Biochemist: The surface this nanobody covers is a stretch of strands and loops, with a helix at its edge, on a SpoVG family protein from Eisenbacteria bacterium.

The target sequence is MKITEIRMFLCDDTKLKATLSLTLEDQFVIKGIKVIEGRQGLFLAMPSRRKEDGTYEDICHPVNKETRDYFEQTVLEHYKERREGRGSGNRRPSEDDHSSPAPPA

The starting nanobody is QVQLVESGGGLVQPGGSLRLSCVDSRSDSDYSQMNWYRQAPGKERELVAALYLEITTNYADSVKGRFTISRDNAKNTVYLQMRDLKPEDTAVYYCNLRPVDYYGPGPWGQGTQVTVSS

Predicted complex (target, then binder):
């Protein structure tokens, strides 16, 4: 199951860093995913609903560690790129490597 | 193994205040949901306050305006500030934390007794 699009909206909150949607296989979209600042760094929160007892439960979620890690790594990498793009022009260290035949002048 | 420790309970007069603390001594885990429950003798355990994603709070109607849930990220501590306490608030109070990478019920603490006596 591949993420084929991320639509992300950055937030200026100390805890809520972004909201986003994921498109899977160019076929299915999950909305309402959040990037949250926890004590040990950023994590993803799935869309949730409030239960009758007043607690929250995820509407959807990964069912194994590999899928959870894939979603998290992909989204958080995208988040970091969006934050860099907001603050500076992008210059990647690998683009300065003269052992590569790119870029042509 | 449950490593949650509640504290701050005690005997207090009606109208008084207490602040309960919940500490997870075993880890620096992130939690998606942090809850306070209470159970009076002969009654079912009920949710008192919930803090979801460290952003969204929910309170039982019986405690709205009197109780406040909060978190101290620096000390990995969850608080329940209780004000204007009433005899019906007498119960054992439990915290319950759900880790972000766990989709079952979170661990329970041992609880702390709150007694509001006239």
């Amino acid at each position: 199951m591949k993420i084929t699009e991320i639509r992300m909206f950055l937030c200026d909150d100390t805890k809520l860093k972004a909201t986003l949607s994921l498109t899977l296989e160019d076929q299915f979209v999950i909305k309402g995913i959040k990037v949250i600042e926890g004590r040990q760094g950023l994590f993803l929160a799935m869309p949730s609903r409030r239960k009758e007892d007043g607690t929250y439960e995820d509407i959807c979620h990964p069912v194994n560690k590999e899928t959870r890690d894939y979603f998290e790594q992909t989204v958080l990498e995208h988040y970091k790129e969006r934050r860099e793009g907001r603050g500076s022009g992008n210059r990647r260290p690998s683009e300065d490597d003269h052992s590569s035949p790119a870029p042509p002048a | 193994q449950v490593q949650l420790v509640e504290s701050g309970g005690g005997l207090v007069q009606p109208g008084g205040s207490l602040r309960l603390s919940c500490v997870d001594s075993r880890s620096d885990s992130d939690y998606s949901q942090m809850n306070w429950y209470r159970q009076a003798p002969g009654k079912e355990r009920e949710l008192v306050a919930a803090l979801y994603l460290e952003i969204t709070t929910n309170y039982a109607d019986s405690v709205k305006g009197r109780f406040t849930i909060s978190r101290d990220n620096a000390k990995n501590t969850v608080y329940l500030q209780m004000r204007d306490l009433k005899p019906e608030d007498t119960a054992v109070y439990y915290c319950n934390l759900r880790p972000v990478d766990y989709y079952g019920p979170g661990p329970w603490g041992q609880g702390t007794q709150v007694t509001v006596s006239s």

Numbering is sequential along each chain, without an antibody scheme. How does the binder sit?

Structural biologist: CDR1 meets the target's Gly38 to Gln40 loop and its Tyr56 strand. CDR2 extends from target Lys15 and Ile36 across to Tyr56, and CDR3 reaches Phe43, His61 and Arg68. All structures and binding effects here are computed and would need confirming by experiment.

Biochemist: The first candidate is L53A in CDR2, where the leucine rests on target Ile36 and Ala45. What happens?

Structural biologist: The substitution is computed to be favorable, and this becomes the running best. Ala53 keeps the Ile36 contact, while neighboring binder Tyr52 trades its hydrogen bond to target Ser48 for bonds to Asp58 and the Met46 backbone. A smaller side chain probably lets the loop settle differently.

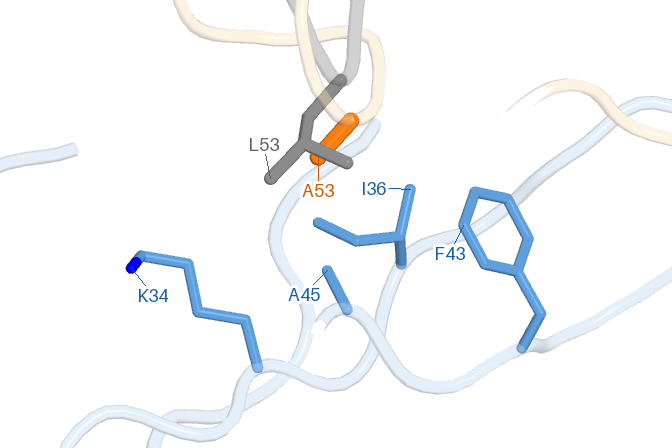
L53A is shown with the old side chain in gray, the new one in orange, and target Lys34, Ile36, Phe43 and Ala45 in blue. Here and below, any dashes link polar atoms that lie close in one sampled model; a bond that most other predictions lack is treated as absent in the text.

Biochemist: What about S29D with A53F? Ser29 in CDR1 only grazes target Gln40, and Ala53 sits against Ile36.

Structural biologist: The pair is computed to be strongly unfavorable and is dropped. Asp29 remains peripheral, while Phe53 lies against target Phe43 and Ala45, and binder Glu54 loses its hold on Ile36. The ring may displace CDR2, though this candidate cannot separate the substitutions.

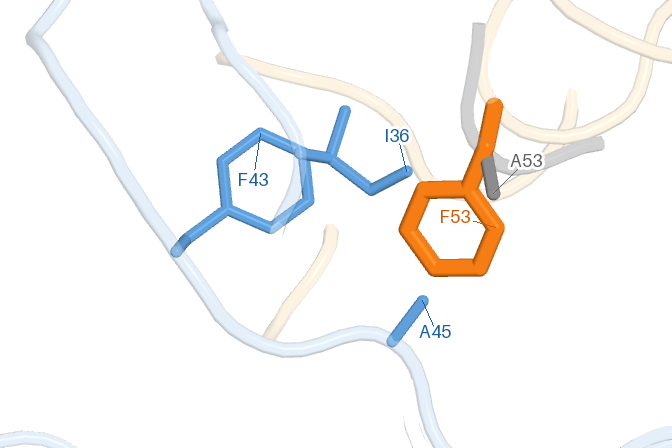
A53F is shown with target Ile36, Phe43 and Ala45.

Biochemist: Next come D30V and N58G. Asp30 in CDR1 lies against target Gly38, Gln40 and Phe43 and hydrogen-bonds to the Arg39 and Gln40 backbone. Asn58 in CDR2 touches target Tyr56 and bonds to Arg50 and the Gly54 backbone.

Structural biologist: Together they are computed to be very unfavorable, so neither stays. No reliable binding arrangement emerges, leaving no new contacts to read. Neither replacement has a side chain that can hydrogen-bond, so the binder plausibly loses anchors at both sites.

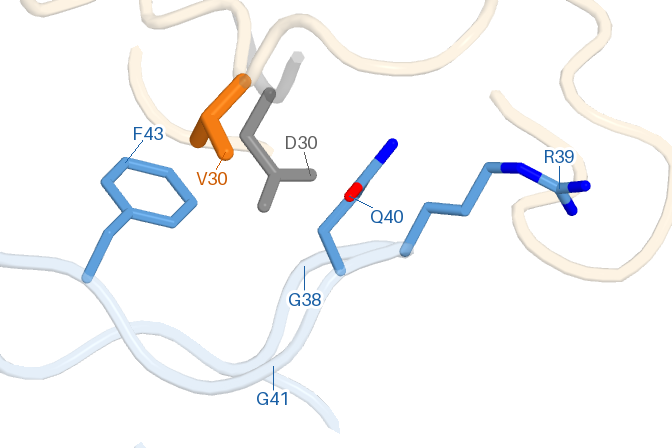
D30V is shown with target Gly38, Arg39, Gln40, Gly41 and Phe43.

Biochemist: In CDR3, Arg98 forms a salt bridge with target Asp58, while Tyr103 hydrogen-bonds to that aspartate and leans on it and His61. How do R98L and Y103D fare?

Structural biologist: They are computed to be unfavorable by a wide margin and are discarded. Leu98 has no lasting contact, and Asp103 merely brushes His61. Removing these partners of target Asp58 while adding a negative charge nearby probably hurts, but the shares are unclear.

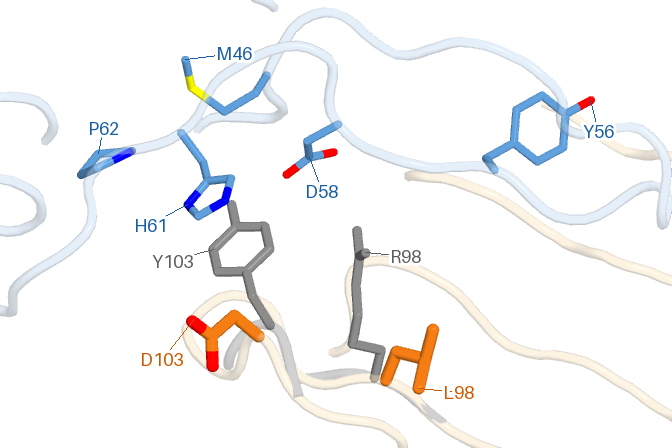
Y103D and R98L are shown with target Met46, Tyr56, Asp58, His61 and Pro62.

Biochemist: And D30A alone, replacing the aspartate that bonds to the target's Arg39 and Gln40 backbone?

Structural biologist: That is computed to be unfavorable, and Asp30 stays. Alanine scarcely reaches Gln40, and both the backbone bonds and the Phe43 contact disappear. This loop seems to need a polar group that can accept hydrogen bonds.

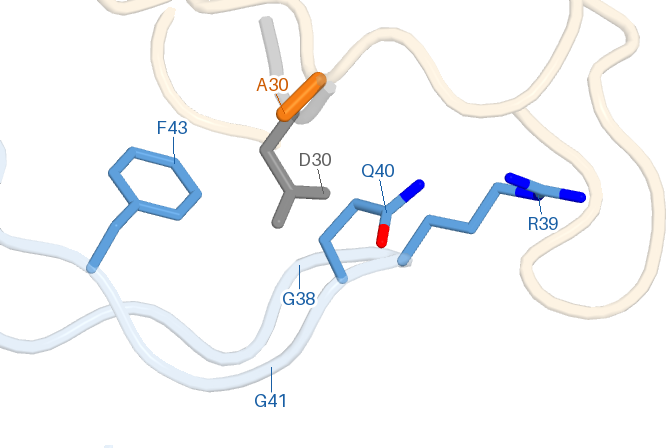
D30A is shown with target Gly38, Arg39, Gln40, Gly41 and Phe43.

Biochemist: What does Y103L do to the tyrosine's site beside target Asp58 and His61?

Structural biologist: Leucine there is computed to be unfavorable and is not kept. It still touches His61 but cannot hydrogen-bond, and binder Asp101 slips off target Arg68. Hydrophobic bulk alone appears insufficient at this polar patch.

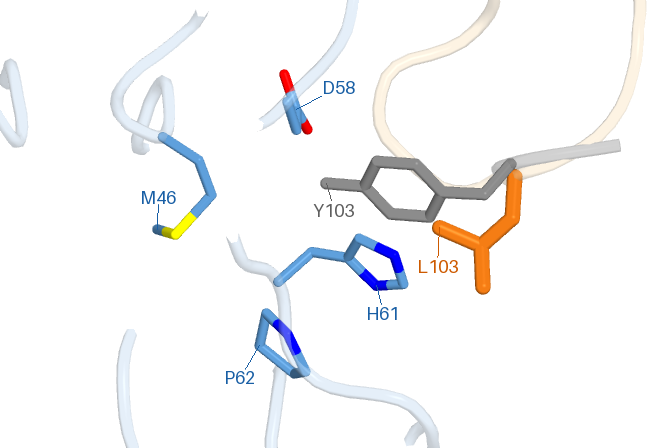
Y103L is shown with target Met46, Asp58, His61 and Pro62.

Biochemist: Then there is D101N in CDR3, where the aspartate lies against Arg68 on the target's helix.

Structural biologist: This one is computed to be favorable and joins L53A in the running best. Asn101 retains the Arg68 contact and hydrogen-bonds to target Glu72, while framework Asn73 gains a bond to target Lys15. A neutral amide may suit a helix bearing both charges better than a carboxylate does.

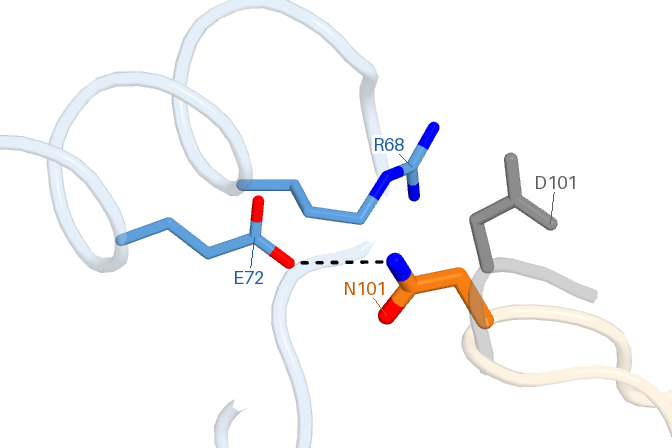
D101N is shown with target Arg68 and Glu72.

Biochemist: Suppose T56W is combined with Y103L. Thr56 in CDR2 touches target Tyr56, and Tyr103 still engages Asp58 and His61.

Structural biologist: The combination is computed to be strongly unfavorable, so the running best stands. Trp56 turns to target Lys34 and the tail from Ala102 to Pro104, Leu103 makes no stable contact, and binder Ile55 loses target Lys34 and Ile36. The indole may crowd CDR2, but Y103L is already a liability, so the tryptophan's own cost is uncertain.

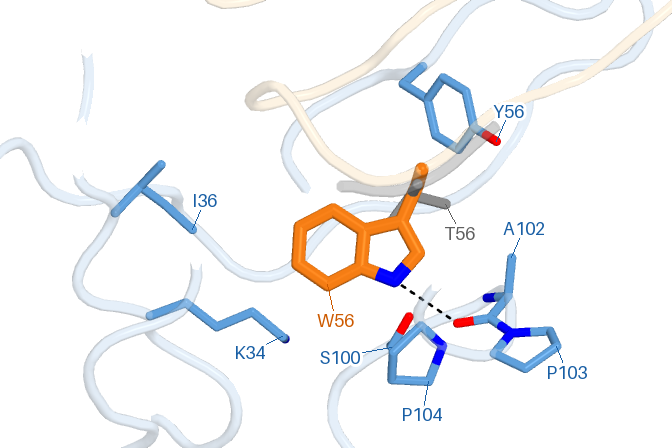
T56W is shown with target Lys34, Ile36, Tyr56, Ser100, Ala102, Pro103 and Pro104.

Biochemist: How about Q33Y in CDR1? The glutamine touches target Thr55 and Tyr56 and bonds to the Tyr56 backbone.

Structural biologist: It is computed to be roughly neutral and is not adopted. Tyr33 lies along target Tyr56, Glu57 and Asp58, bonding to Ser48 and Asp58. However, binder Tyr52 gives up its own Asp58 bond, and binder Ile55 leaves target Lys15 and Ile36. Gains and losses may cancel.

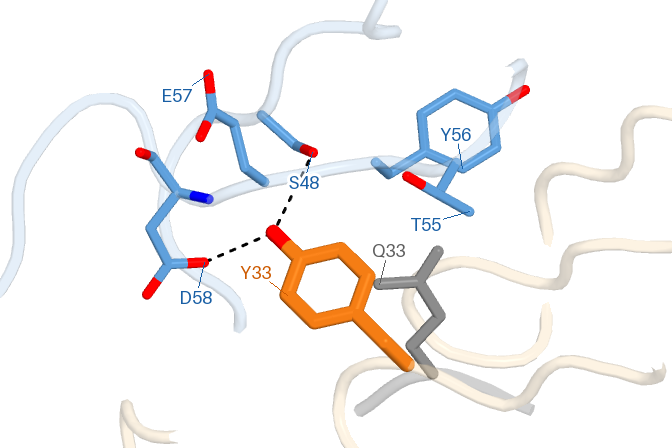
Q33Y is shown with target Ser48, Thr55, Tyr56, Glu57 and Asp58.

Biochemist: Glu54 in CDR2 touches target Lys15 and Ile36 and forms a salt bridge with the lysine. What comes of E54L?

Structural biologist: The effect is computed to be about neutral, and Glu54 remains. Leucine touches the same residues without the charge pair. Perhaps the salt bridge contributes little, or nonpolar contact makes up for it.

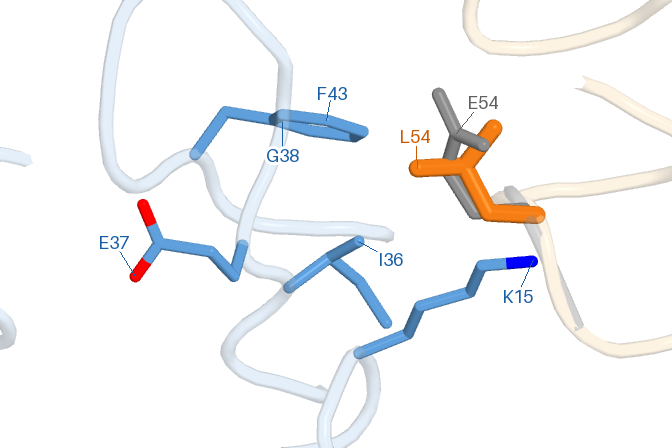
E54L is shown with target Lys15, Ile36, Glu37, Gly38 and Phe43.

Biochemist: What about Y103L alone with Asn101 in place? The tyrosine's partners are still target Asp58 and His61.

Structural biologist: Here too it is computed to be unfavorable and is set aside. Leu103 finds no consistent partner, and binder Arg98 loses its salt bridge to Asp58. The tyrosine may help position that part of CDR3.

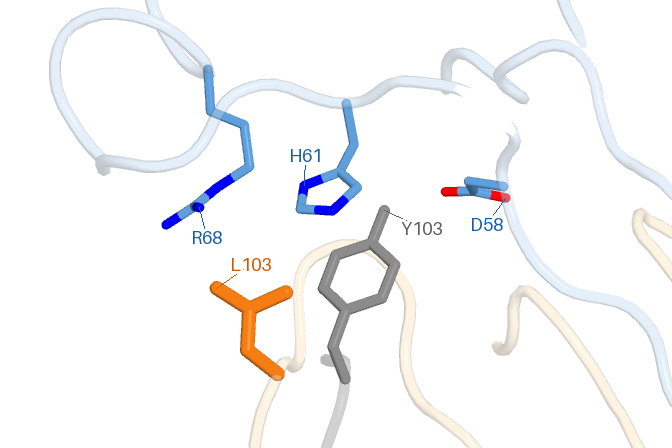
Y103L is shown with target Asp58, His61 and Arg68.

Biochemist: Another candidate pairs Q33Y with M34E. Gln33 lies on target Thr55 and Tyr56, while Met34 next to it has no regular contact with the target.

Structural biologist: The pair is computed to be favorable, and both enter the running best. Tyr33 again lies along the target strand and bonds to Ser48 and Asp58. Binder Tyr52 bonds to target Lys34, and the backbone of binder Thr57 to target Tyr56. Since Q33Y alone is neutral, M34E appears to make the difference in this setting. Glu34 has no stable target contact, though, so the contacts do not explain why.

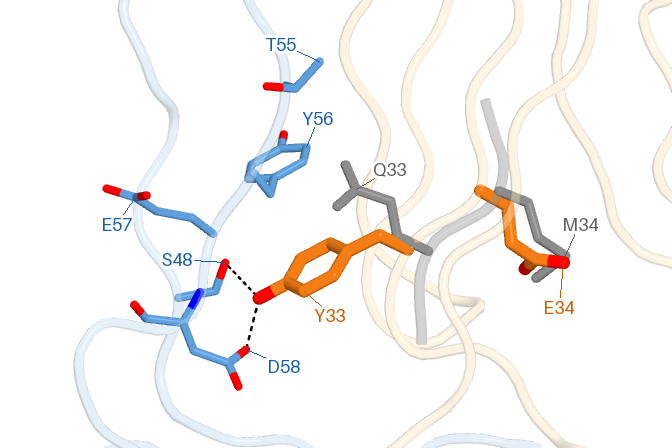
Q33Y and M34E are shown with target Ser48, Thr55, Tyr56, Glu57 and Asp58.

Biochemist: And N101D, at a position whose asparagine now simply rests on target Arg68?

Structural biologist: Restoring aspartate is computed to be unfavorable, so Asn101 stays. Asp101 hardly touches Arg68, and binder Arg98 and Tyr103 both let go of target Asp58. The asparagine lacks its Glu72 bond in this background, so its advantage may lie more in how CDR3 sits.

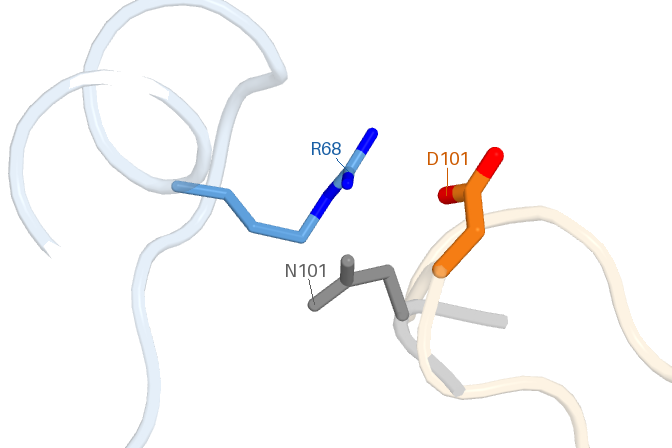
N101D is shown with target Arg68.

Biochemist: What does Y33Q do with Glu34 retained? Tyr33 spans target Tyr56 to Asp58 and bonds to Ser48 and Asp58.

Structural biologist: The reversal is computed to be highly unfavorable and is rejected. Gln33 holds only Tyr56, binder Tyr52 loses its bond to target Lys34, and binder Thr57 loses its backbone bond. Glutamine does about as well as tyrosine beside Met34 but much worse beside Glu34, which suggests that these binder positions are coupled.

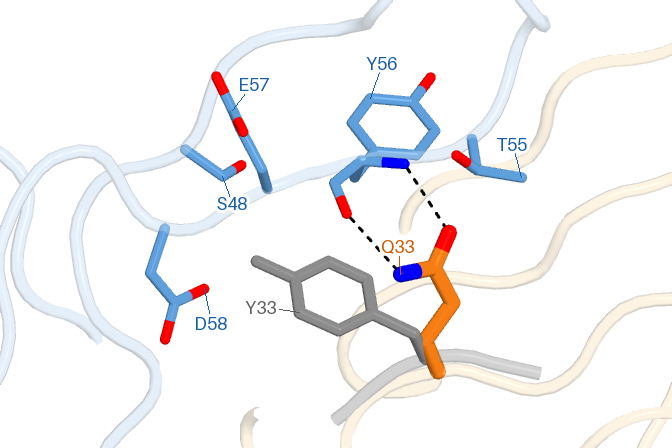
Y33Q is shown with target Ser48, Thr55, Tyr56, Glu57 and Asp58.

Biochemist: Ser29 makes only glancing contact with target Arg39 and Gln40. How does S29I fare?

Structural biologist: It is computed to be strongly unfavorable, and serine stays. Ile29 just skims Gln40, while binder Asp28 loses its backbone bond to that residue and binder Tyr52 its bond to target Lys34. A branched side chain might distort CDR1, though the direct contacts hardly account for so large an effect.

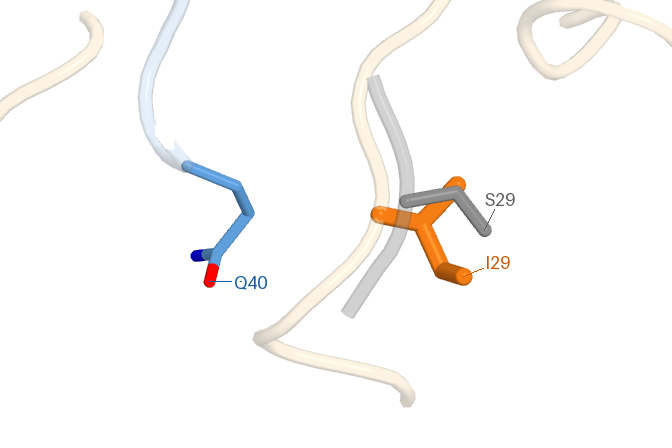
S29I is shown with target Gln40.

Biochemist: What about A53F by itself, where the alanine touches target Ile36?

Structural biologist: Phenylalanine is computed to be very unfavorable and is not carried forward. It again lies against target Phe43 and Ala45, while binder Asp30 loses target Gln40 and binder Tyr33 its bond to Ser48. With alanine also ahead of leucine, the likely explanation is limited room, with extra bulk disturbing CDR1.

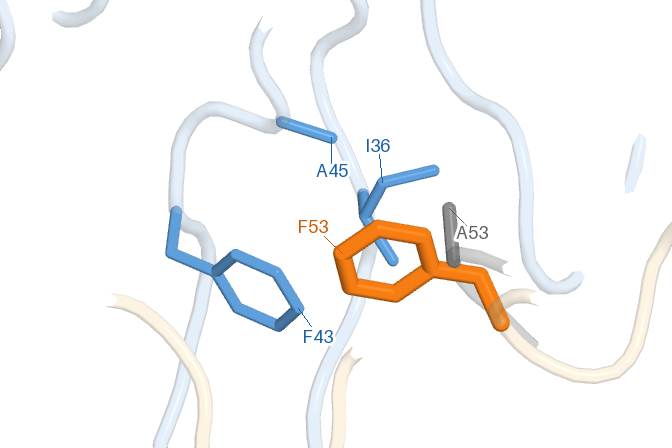
A53F is shown with target Ile36, Phe43 and Ala45.

Biochemist: Consider S27T with Y33K. The backbone of Ser27 in CDR1 bonds to target Arg39, and Tyr33 engages Ser48 and the strand from Tyr56 to Asp58.

Structural biologist: This pairing is computed to be unfavorable, leaving the running best unchanged. Thr27 keeps the backbone bond and adds one to Gln40. Lys33 touches Tyr56 and forms a salt bridge with Asp58, but binder Arg98 loses its own. Lysine may compete for that charge while covering less of the strand, although neither substitution is isolated.

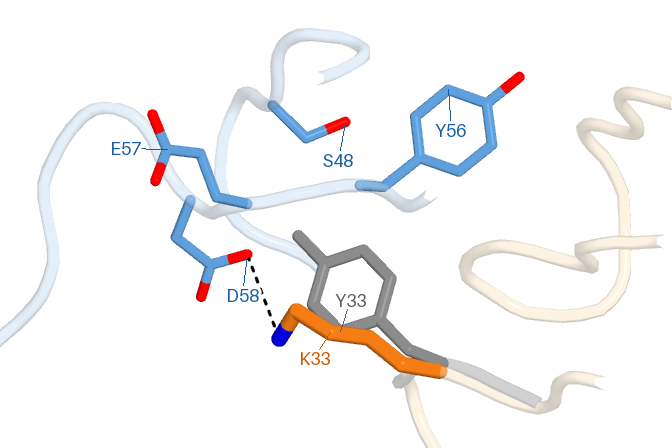
Y33K is shown with target Ser48, Tyr56, Glu57 and Asp58.

Biochemist: How does Y103R compare with the tyrosine that bonds to target Asp58 and leans on His61?

Structural biologist: The exchange is computed to be essentially neutral, so Tyr103 is retained. Arginine hydrogen-bonds to target His61 and the Pro62 backbone but comes near the like charge of Arg68. Unlike leucine, it offers polar bonds, which may compensate for leaving Asp58.

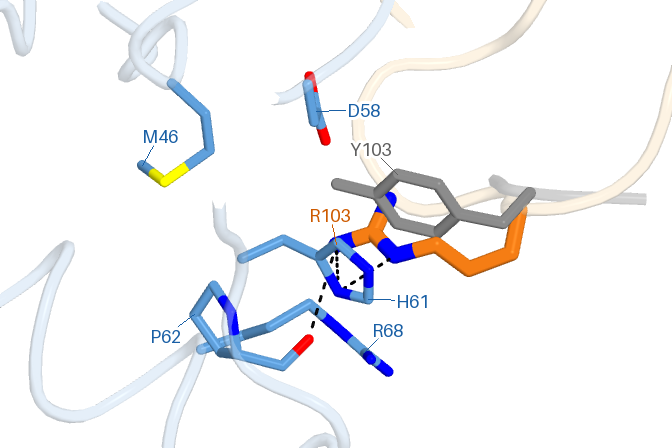
Y103R is shown with target Met46, Asp58, His61, Pro62 and Arg68.

Biochemist: And D30N, where the aspartate touches target Gly38, Gln40 and Phe43 and bonds to the loop's backbone?

Structural biologist: That is computed to make little difference, and Asp30 stays. Asparagine preserves those contacts and also bonds to the target's Gly41 backbone, while binder Asp28 loses its bond to Gln40. Given alanine's result, shape and hydrogen bonding seem to matter more here than charge.

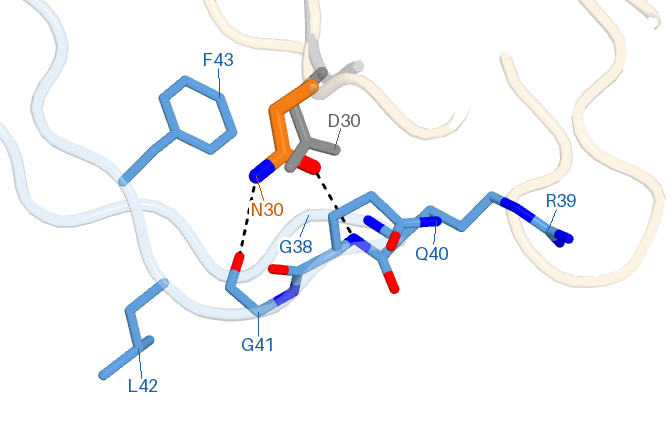
D30N is shown with target Gly38, Arg39, Gln40, Gly41, Leu42 and Phe43.

Biochemist: Which design is best overall?

Structural biologist: The one carrying Q33Y, M34E, L53A and D101N. It is computed to be far more favorable than the start, with a confidently modelled interface.

Its sequence is QVQLVESGGGLVQPGGSLRLSCVDSRSDSDYSYENWYRQAPGKERELVAALYAEITTNYADSVKGRFTISRDNAKNTVYLQMRDLKPEDTAVYYCNLRPVNYYGPGPWGQGTQVTVSS

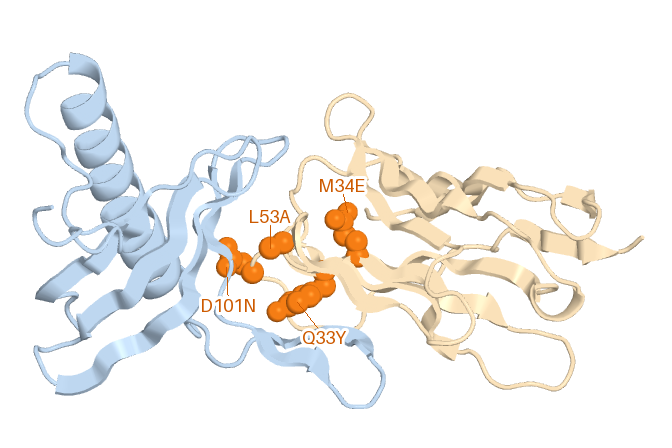
The final complex is shown with the target in pale blue, the binder in pale orange, and side chains that differ from the start as orange spheres.

Biochemist: So what does this target want from a binder?

Structural biologist: The predictions favor aspartate or asparagine at binder position 30, bonding to the backbone of the target's Arg39 loop. Along the target's Tyr56 to Asp58 strand they favor Tyr33, provided it is paired with binder Glu34. Binder Tyr52, Asn58 and Arg98 add polar contacts in this region, though none is changed on its own.

Binder position 53 does best with a small residue against target Ile36, while 54 accepts glutamate or leucine. In CDR3, the predictions favor neutral asparagine at 101 beside target Arg68, and a long hydrogen-bonding side chain, tyrosine or arginine, at 103 near target His61. They argue against bulk at binder position 53, isoleucine at 29, alanine at 30, aspartate at 101, leucine at 103, and Glu34 beside the original Gln33.